Engineer: The target is a DUF3793 family protein from Bacillota: MAEEILIRQGAPTLAGIKTGSLFPCPCEDREALLADIRQLNRRLSPKGLCLLPLRFLPGQALLYLYRPTELRRDLRDAQASELLRQAGYSNESCAHCVAWLACRFRDGKEFPHEVGLFLSYPPEDVKGFIDHRANNFKCAGLWKVYGDEEKARSLFAKYKKCTEIYCALWQSGSKLEHLAVAV

The starting minibinder is: MSLLEKLAKLVEKVVKEISDEDDIDDDEKEDIEDFAIELLEFMPDDMAEEFASEESLKKFVRFIRFR

Computed backbone of the complex, before any changes:
Amino acid sequence: MAEEILIRQGAPTLAGIKTGSLFPCPCEDREALLADIRQLNRRLSPKGLCLLPLRFLPGQALLYLYRPTELRRDLRDAQASELLRQAGYSNESCAHCVAWLACRFRDGKEFPHEVGLFLSYPPEDVKGFIDHRANNFKCAGLWKVYGDEEKARSLFAKYKKCTEIYCALWQSGSKLEHLAVAV
Amino acid sequence: MSLLEKLAKLVEKVVKEISDEDDIDDDEKEDIEDFAIELLEFMPDDMAEEFASEESLKKFVRFIRFR
């Protein structure tokens, strides 16, 4: 796995301003990718980060980069908890929620629309996405917005700028350990 | 014994018990074991430890089958 993909796709999470990032990665050899992820996790874990392979498809894997402490906090939100319960989660703990999410991706029959709750998306926007079946949104960027449009546009700009800065730092020779902020 | 080795043995035990109850074929049994063990490996240790009981793992394995 190229570290450039992790930087480009996970910059806001690496920077500590976003709970999690979900992104595809080229994968021709499952065992080689798993070995790379083990090595990456040894470097990321001291920073409070975790990289989890959620699903393998022909030629690619779906990866989840997240901060367990931040996710635990996000999932305690009342609206988030209710959406998870409606989606069939036991919601006993953050660990159980992550395990259930992985199960949701395993079969691949339906996209787990609640996944935005694991990515710092506002619960109102996740609810709107589900209720409107991804239609009738006010605006879109990293996600489809159904609630506070001004706040969402501010977050999109913040994440985009973070990604641009991180990509420039990477191209200038900054190492993953420097870019992964301990929070 | 490492936490992962302990968890892997417990997963195999739980999947066998559920297989005996629900008549799961050998291919599905192996797929469930592989999925569960791999997922637990890539969780932080404190999160993975929440599955270190037969009760917790039985709930998880049953969810893998019925989601």
């Amino acid at each position: 796995m190229a570290e450039e993909i992790l930087i480009r796709q996970g910059a806001p999470t690496l920077a500590g301003i976003k709970t999690g990032s979900l992104f595809p990665c080229p994968c021709e050899d499952r065992e080689a990718l798993l070995a790379d992820i083990r090595q990456l996790n040894r470097r990321l874990s001291p920073k409070g980060l975790c990289l989890l392979p959620l699903r393998f498809l022909p030629g690619q894997a779906l990866l989840y980069l997240y901060r367990p402490t931040e996710l635990r906090r996000d999932l305690r939100d009342a609206q988030a908890s209710e959406l998870l319960r409606q989606a069939g989660y036991s919601n006993e703990s953050c660990a159980h929620c992550v395990a259930w999410l992985a199960c949701r991706f395993r079969d691949g029959k339906e996209f787990p629309h609640e996944v935005g709750l694991f990515l710092s998306y506002p619960p109102e926007d996740v609810k709107g996405f589900i209720d409107h079946r991804a239609n009738n949104f006010k605006c879109a960027g990293l996600w489809k917005v159904y609630g506070d449009e001004e706040k969402a546009r501010s977050l999109f700009a913040k994440y985009k700028k973070c990604t641009e800065i991180y990509c420039a730092l990477w191209q200038s020779g900054s190492k993953l350990e420097h870019l992964a902020v301990a929070v | 014994m490492s936490l992962l080795e302990k968890l892997a043995k417990l997963v195999e035990k739980v999947v066998k018990e559920i297989s005996d109850e629900d008549d799961i074929d050998d291919d599905e049994k192996e797929d469930i074991e592989d999925f569960a063990i791999e997922l637990l490996e890539f969780m932080p240790d404190d999160m993975a430890e929440e599955f270190a009981s037969e009760e917790s793992l039985k709930k998880f394995v049953r969810f893998i089958r019925f989601r």

Analyst: Every structure and change in binding discussed here is predicted, not measured.

Engineer: What do the binder swaps L39E and F63Y do?

Analyst: Predicted binding hardly changes, so the start remains the running best. Leu39 lies against the target's Leu52, Ala99 and Ala102, while glutamate keeps only Ala102. Tyr63 holds the target's Trp100 but leaves Cys103. These lost contacts appear dispensable.

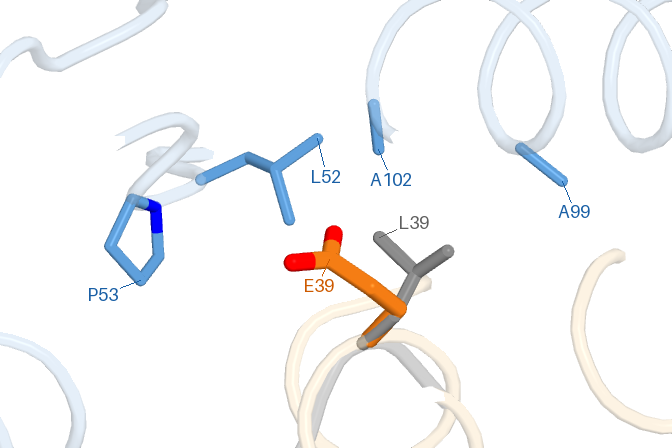
L39E near target Leu52, Ala99 and Ala102, with the old side chain gray, the new orange and target residues blue. Dashes in these pictures mark polar contacts in a single prediction; some don't hold up in repeat predictions, and the text doesn't count them.

Engineer: And F35L with L39A?

Analyst: A large predicted loss. Phe35, in the binder's second helix, covers the target's Ala102, Cys103 and Arg106; leucine reaches only Arg106. Ala39 scarcely meets the target. Since glutamate seemed tolerated at 39, losing the ring is the likelier cause.

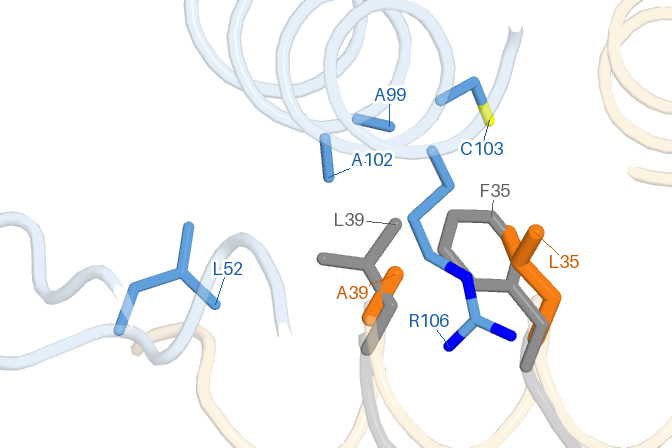
F35L and L39A near target Leu52, Ala102, Cys103 and Arg106.

Engineer: What about F35R and E41H?

Analyst: The design is predicted to bind far more weakly. Arg35 only grazes the target's Arg106, whose like charge may repel it. His41 still touches the target's Arg38 but lacks glutamate's salt bridge. Either swap could be responsible.

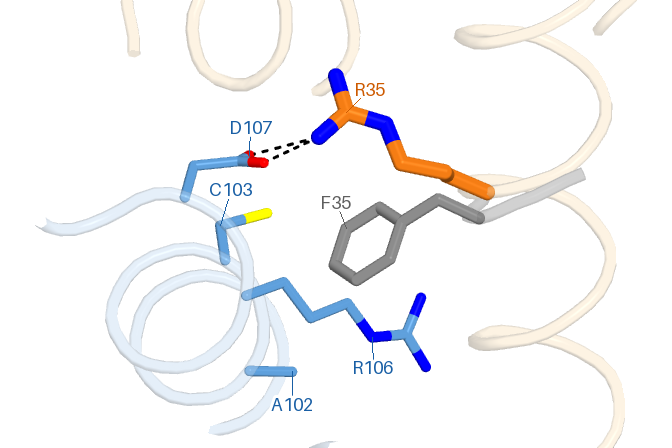
F35R near target Ala102, Cys103 and Arg106.

Engineer: How do M43G and I64K fare?

Analyst: The calculation strongly disfavors them. Met43, in a binder loop, rests on the target's Val98 and Ala99, and Ile64 on its Cys103 and Arg106. Both swaps remove hydrophobic bulk, but the new complex is too uncertain to read contacts from.

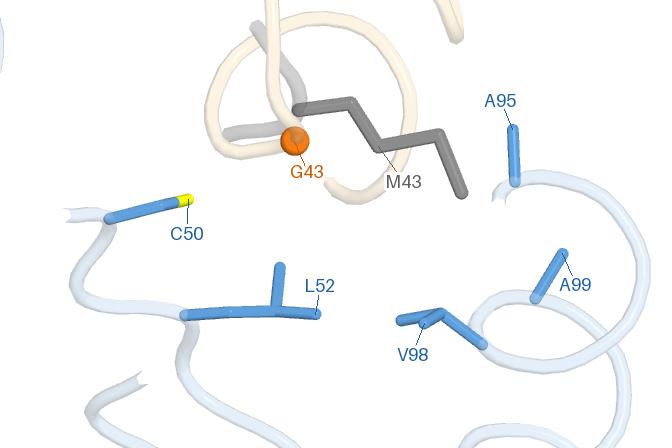
M43G near target Val98 and Ala99.

Engineer: Take F35M with R67V.

Analyst: They are expected to reduce affinity greatly. Met35 keeps the target's Cys103 and Arg106 but misses Ala102. Val67, at the binder's tip, adds the target's Trp100 and Asp107 to arginine's Cys103 contact. Those additions apparently cannot replace a flat ring at 35.

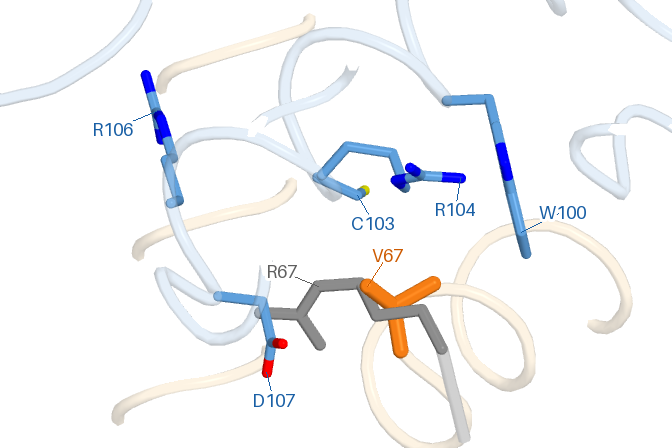
R67V near target Trp100, Cys103 and Asp107.

Engineer: What happens with F63R and R67S?

Analyst: A predicted gain, making this the running best. In the binder's fourth helix, Arg63 gives up the target's Cys103, stays on Trp100 and hydrogen-bonds to the Gly88 backbone. Arginine plausibly suits this spot by pairing a long stem with a polar tip. Ser67 keeps Cys103 and adds Trp100, so either swap may contribute.

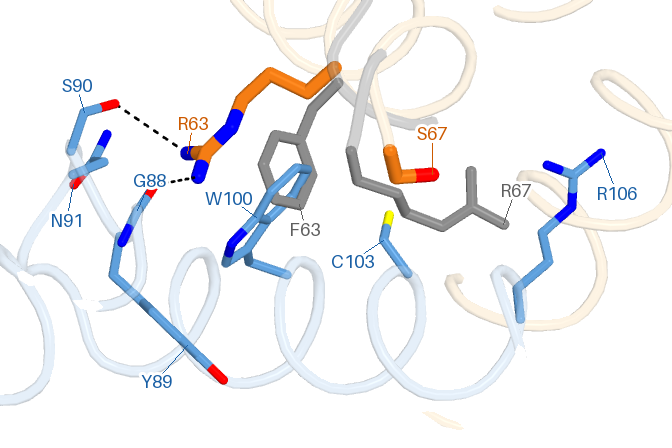
F63R and R67S near target Gly88, Trp100 and Cys103.

Engineer: From there, E41Y and R63I?

Analyst: Predicted binding weakens sharply. Tyr41 lies against the target's Arg38 without the salt bridge. Ile63 touches the target's Trp100 and Cys103 but cannot hydrogen-bond to Gly88. Both trade polar pairing for packing, which may explain the drop.

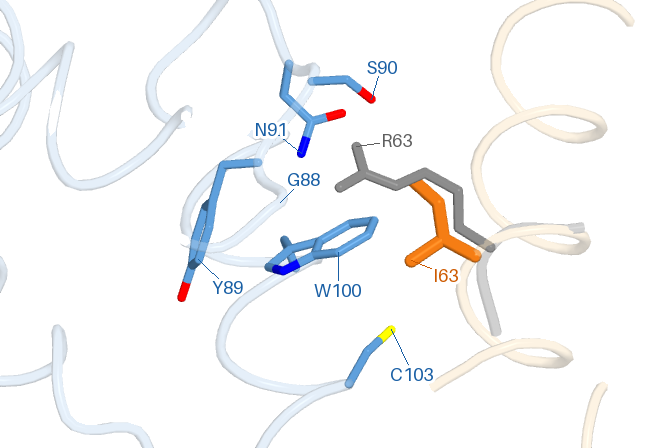
R63I near target Gly88, Trp100 and Cys103.

Engineer: And F35Y with F51A?

Analyst: The pair is heavily disfavored by the calculation. Tyr35 hydrogen-bonds to the target's Ala102 backbone and keeps Arg106, but loses Cys103. Phe51, in the binder's third helix, spans the target's Ala95, His96 and Ala99, whereas alanine just brushes Ala95. New salt bridges elsewhere apparently cannot offset the lost packing.

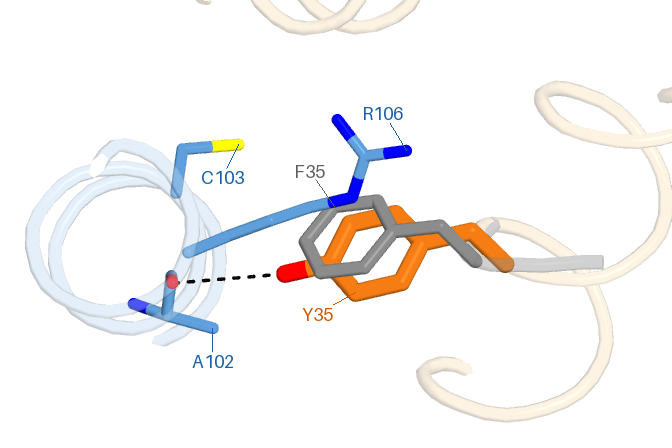
F35Y near target Ala102, Cys103 and Arg106.

Engineer: What comes of R63H and I64Y?

Analyst: A predicted loss. His63 preserves arginine's contacts with the target's Gly88 and Trp100, and Tyr64 settles on Cys103, which isoleucine only skims here. The binder's Leu39 and Met43 lose some packing, but the contacts give no clear explanation.

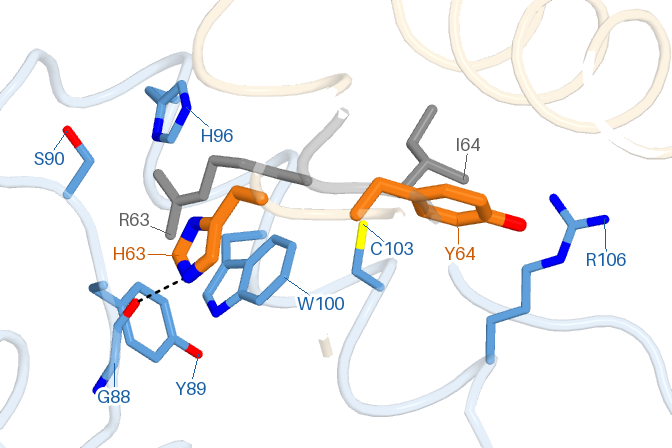
R63H and I64Y near target Gly88, Trp100 and Cys103.

Engineer: How about D46N and R63K?

Analyst: Expected affinity stays about level, and the running best stands. Asn46, like aspartate, hardly reaches the target's Arg72. Lys63 stays on the target's Trp100 and hydrogen-bonds to Ser90 instead of Gly88, suggesting another long, positive side chain can serve.

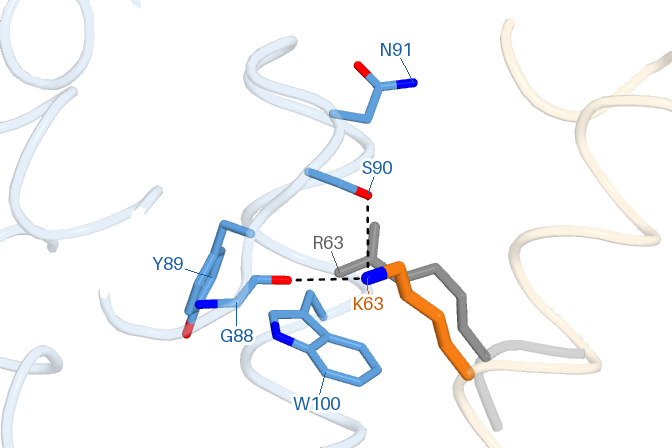
R63K near target Gly88, Ser90 and Trp100.

Engineer: What of I32F and M47F?

Analyst: This design is predicted to bind more weakly. Phe32 loses isoleucine's faint touch on the target's Arg106. Phe47 keeps methionine's contacts with the target's Pro68, Cys94, Ala95 and Val98, exchanging Tyr66 for Arg72. Such modest changes leave the cause unclear.

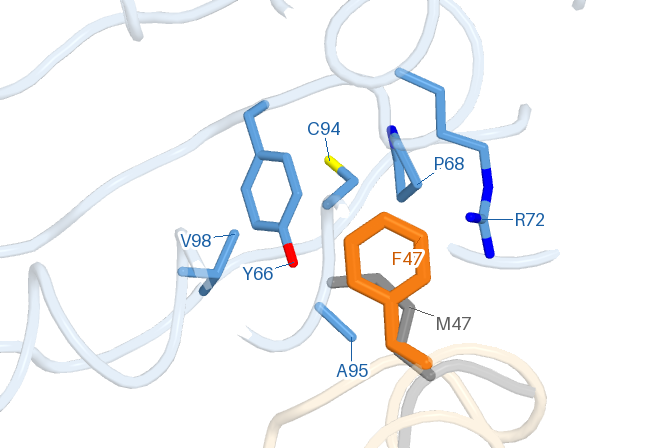
M47F near target Tyr66, Pro68, Arg72 and Val98.

Engineer: And M43V with F51T?

Analyst: They bring a large predicted loss. Val43 leaves the target's Ala99 and only grazes Val98 and nearby residues. Thr51 keeps the target's Ala95 but loses His96 and Ala99. Both shorter, branched side chains probably leave this helix face poorly covered.

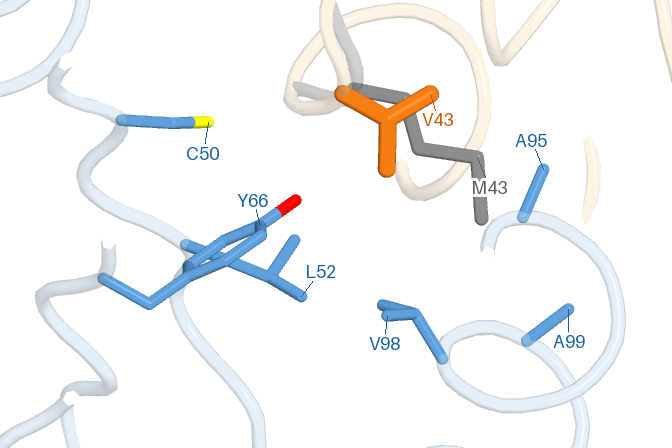
M43V near target Leu52, Val98 and Ala99.

Engineer: What do E49R and F60L give?

Analyst: The calculation favors them, and they join the running best. Binder position 49 has no lasting target contact either way. Leu60 lies on the target's Trp100, where phenylalanine lay on Ala99. The binder's Lys59 gains a salt bridge to Glu92, and Ser67 a hydrogen bond to Arg106. Leucine may seat this helix better, though a charge effect from Arg49 is also possible.

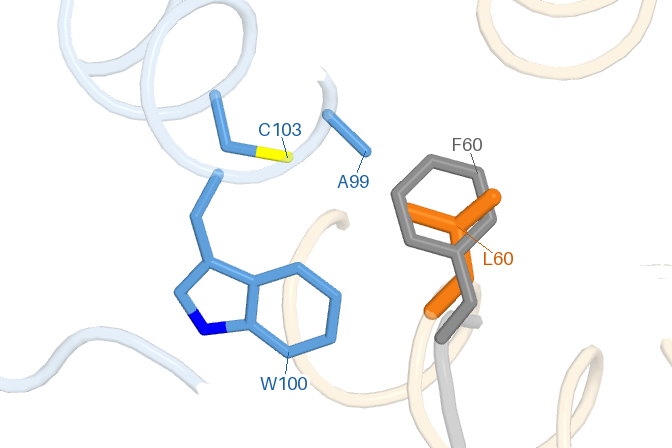
F60L near target Ala99, Trp100 and Cys103.

Engineer: On that design, E50P and I64E?

Analyst: Affinity is expected to fall steeply. Pro50 loses glutamate's hydrogen bond to the target's Ser93 and its packing on Ala95, and may distort the binder's helix. Glu64 loses isoleucine's packing and backbone hydrogen bond with the target's Arg106. The whole binder shifts, so blame is hard to assign.

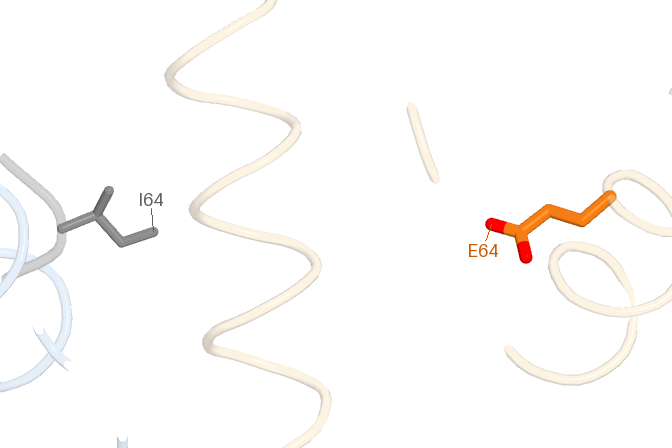
I64E, with the old binder laid onto the new pose and no target residue close enough to draw.

Engineer: What about F35Q and R63H?

Analyst: The result is a predicted loss. Gln35 abandons the target's Ala102 and Cys103 and scarcely meets Arg106. His63 keeps the target's Trp100 and Cys103 but lacks the salt bridge Arg63 now makes with Asp107. Both changes plausibly cost something.

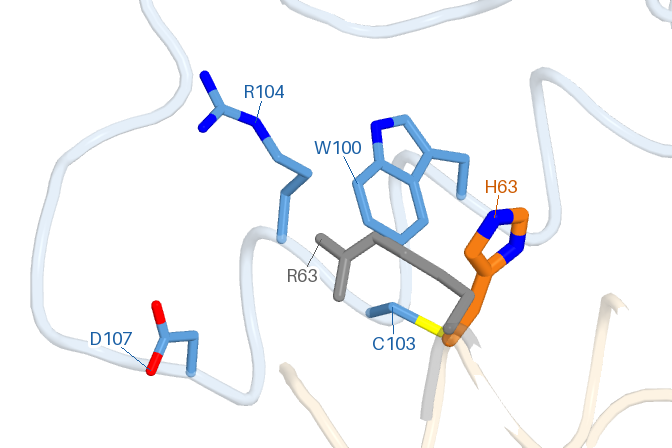
R63H near target Trp100, Cys103 and Asp107.

Engineer: And D20A with M47F?

Analyst: Predicted binding is essentially unchanged, so neither is kept. Binder position 20 makes no stable target contact. Phe47 retains the target's Pro68, Cys94 and Ala95 but loses Val98. The ring seems tolerable here, hinting that I32F drove the earlier loss, although the running best has changed since.

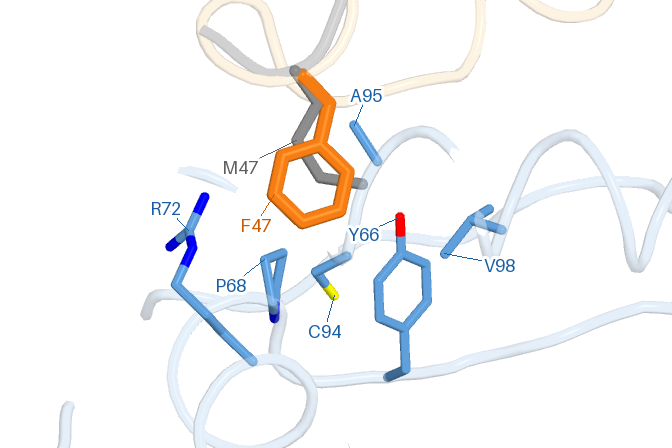
M47F near target Pro68, Cys94, Ala95 and Val98.

Engineer: Which design is best overall?

Analyst: The one carrying E49R, F60L, F63R and R67S, which has a confidently modelled interface and is predicted to bind more tightly than the start: MSLLEKLAKLVEKVVKEISDEDDIDDDEKEDIEDFAIELLEFMPDDMAREFASEESLKKLVRRIRFS

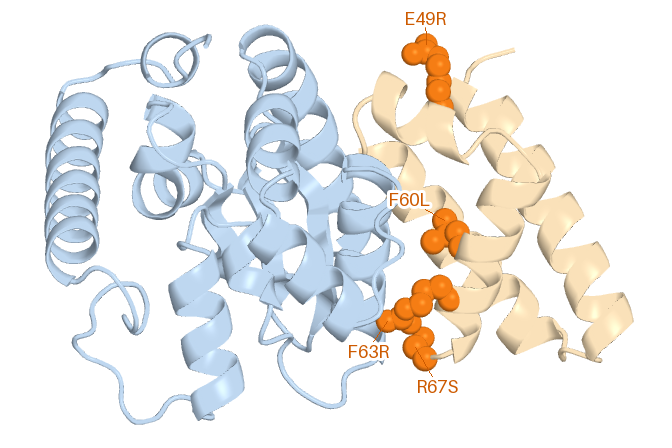
The final complex, with the target pale blue, the binder pale orange and side chains that differ from the start as orange spheres.

Engineer: What does this target want from a binder?

Analyst: The predictions favor hydrophobic cover along the target helix from Ala95 to Arg106, supplied by the binder's Phe35, Met43, Phe51, Leu60 and Ile64. Every design replacing Phe35, Met43, Phe51 or Ile64 is disfavored, though swaps always come in pairs, so individual roles are inferred. Binder positions 39 and 47 seem more forgiving. Phe42 covers the target's Leu34, Ile37 and Pro53, but is never varied.

Around that core, the calculation favors polar partners: the binder's Glu41 for the target's Arg38, Glu50 for Ser93, and small Ser67 near Arg106. At 63 it prefers arginine, or perhaps lysine, lying along the target's Trp100 with its tip free to pair. The predictions argue against shrinking the core side chains, charging 35 or 64, removing the charge at 41, or putting proline at 50.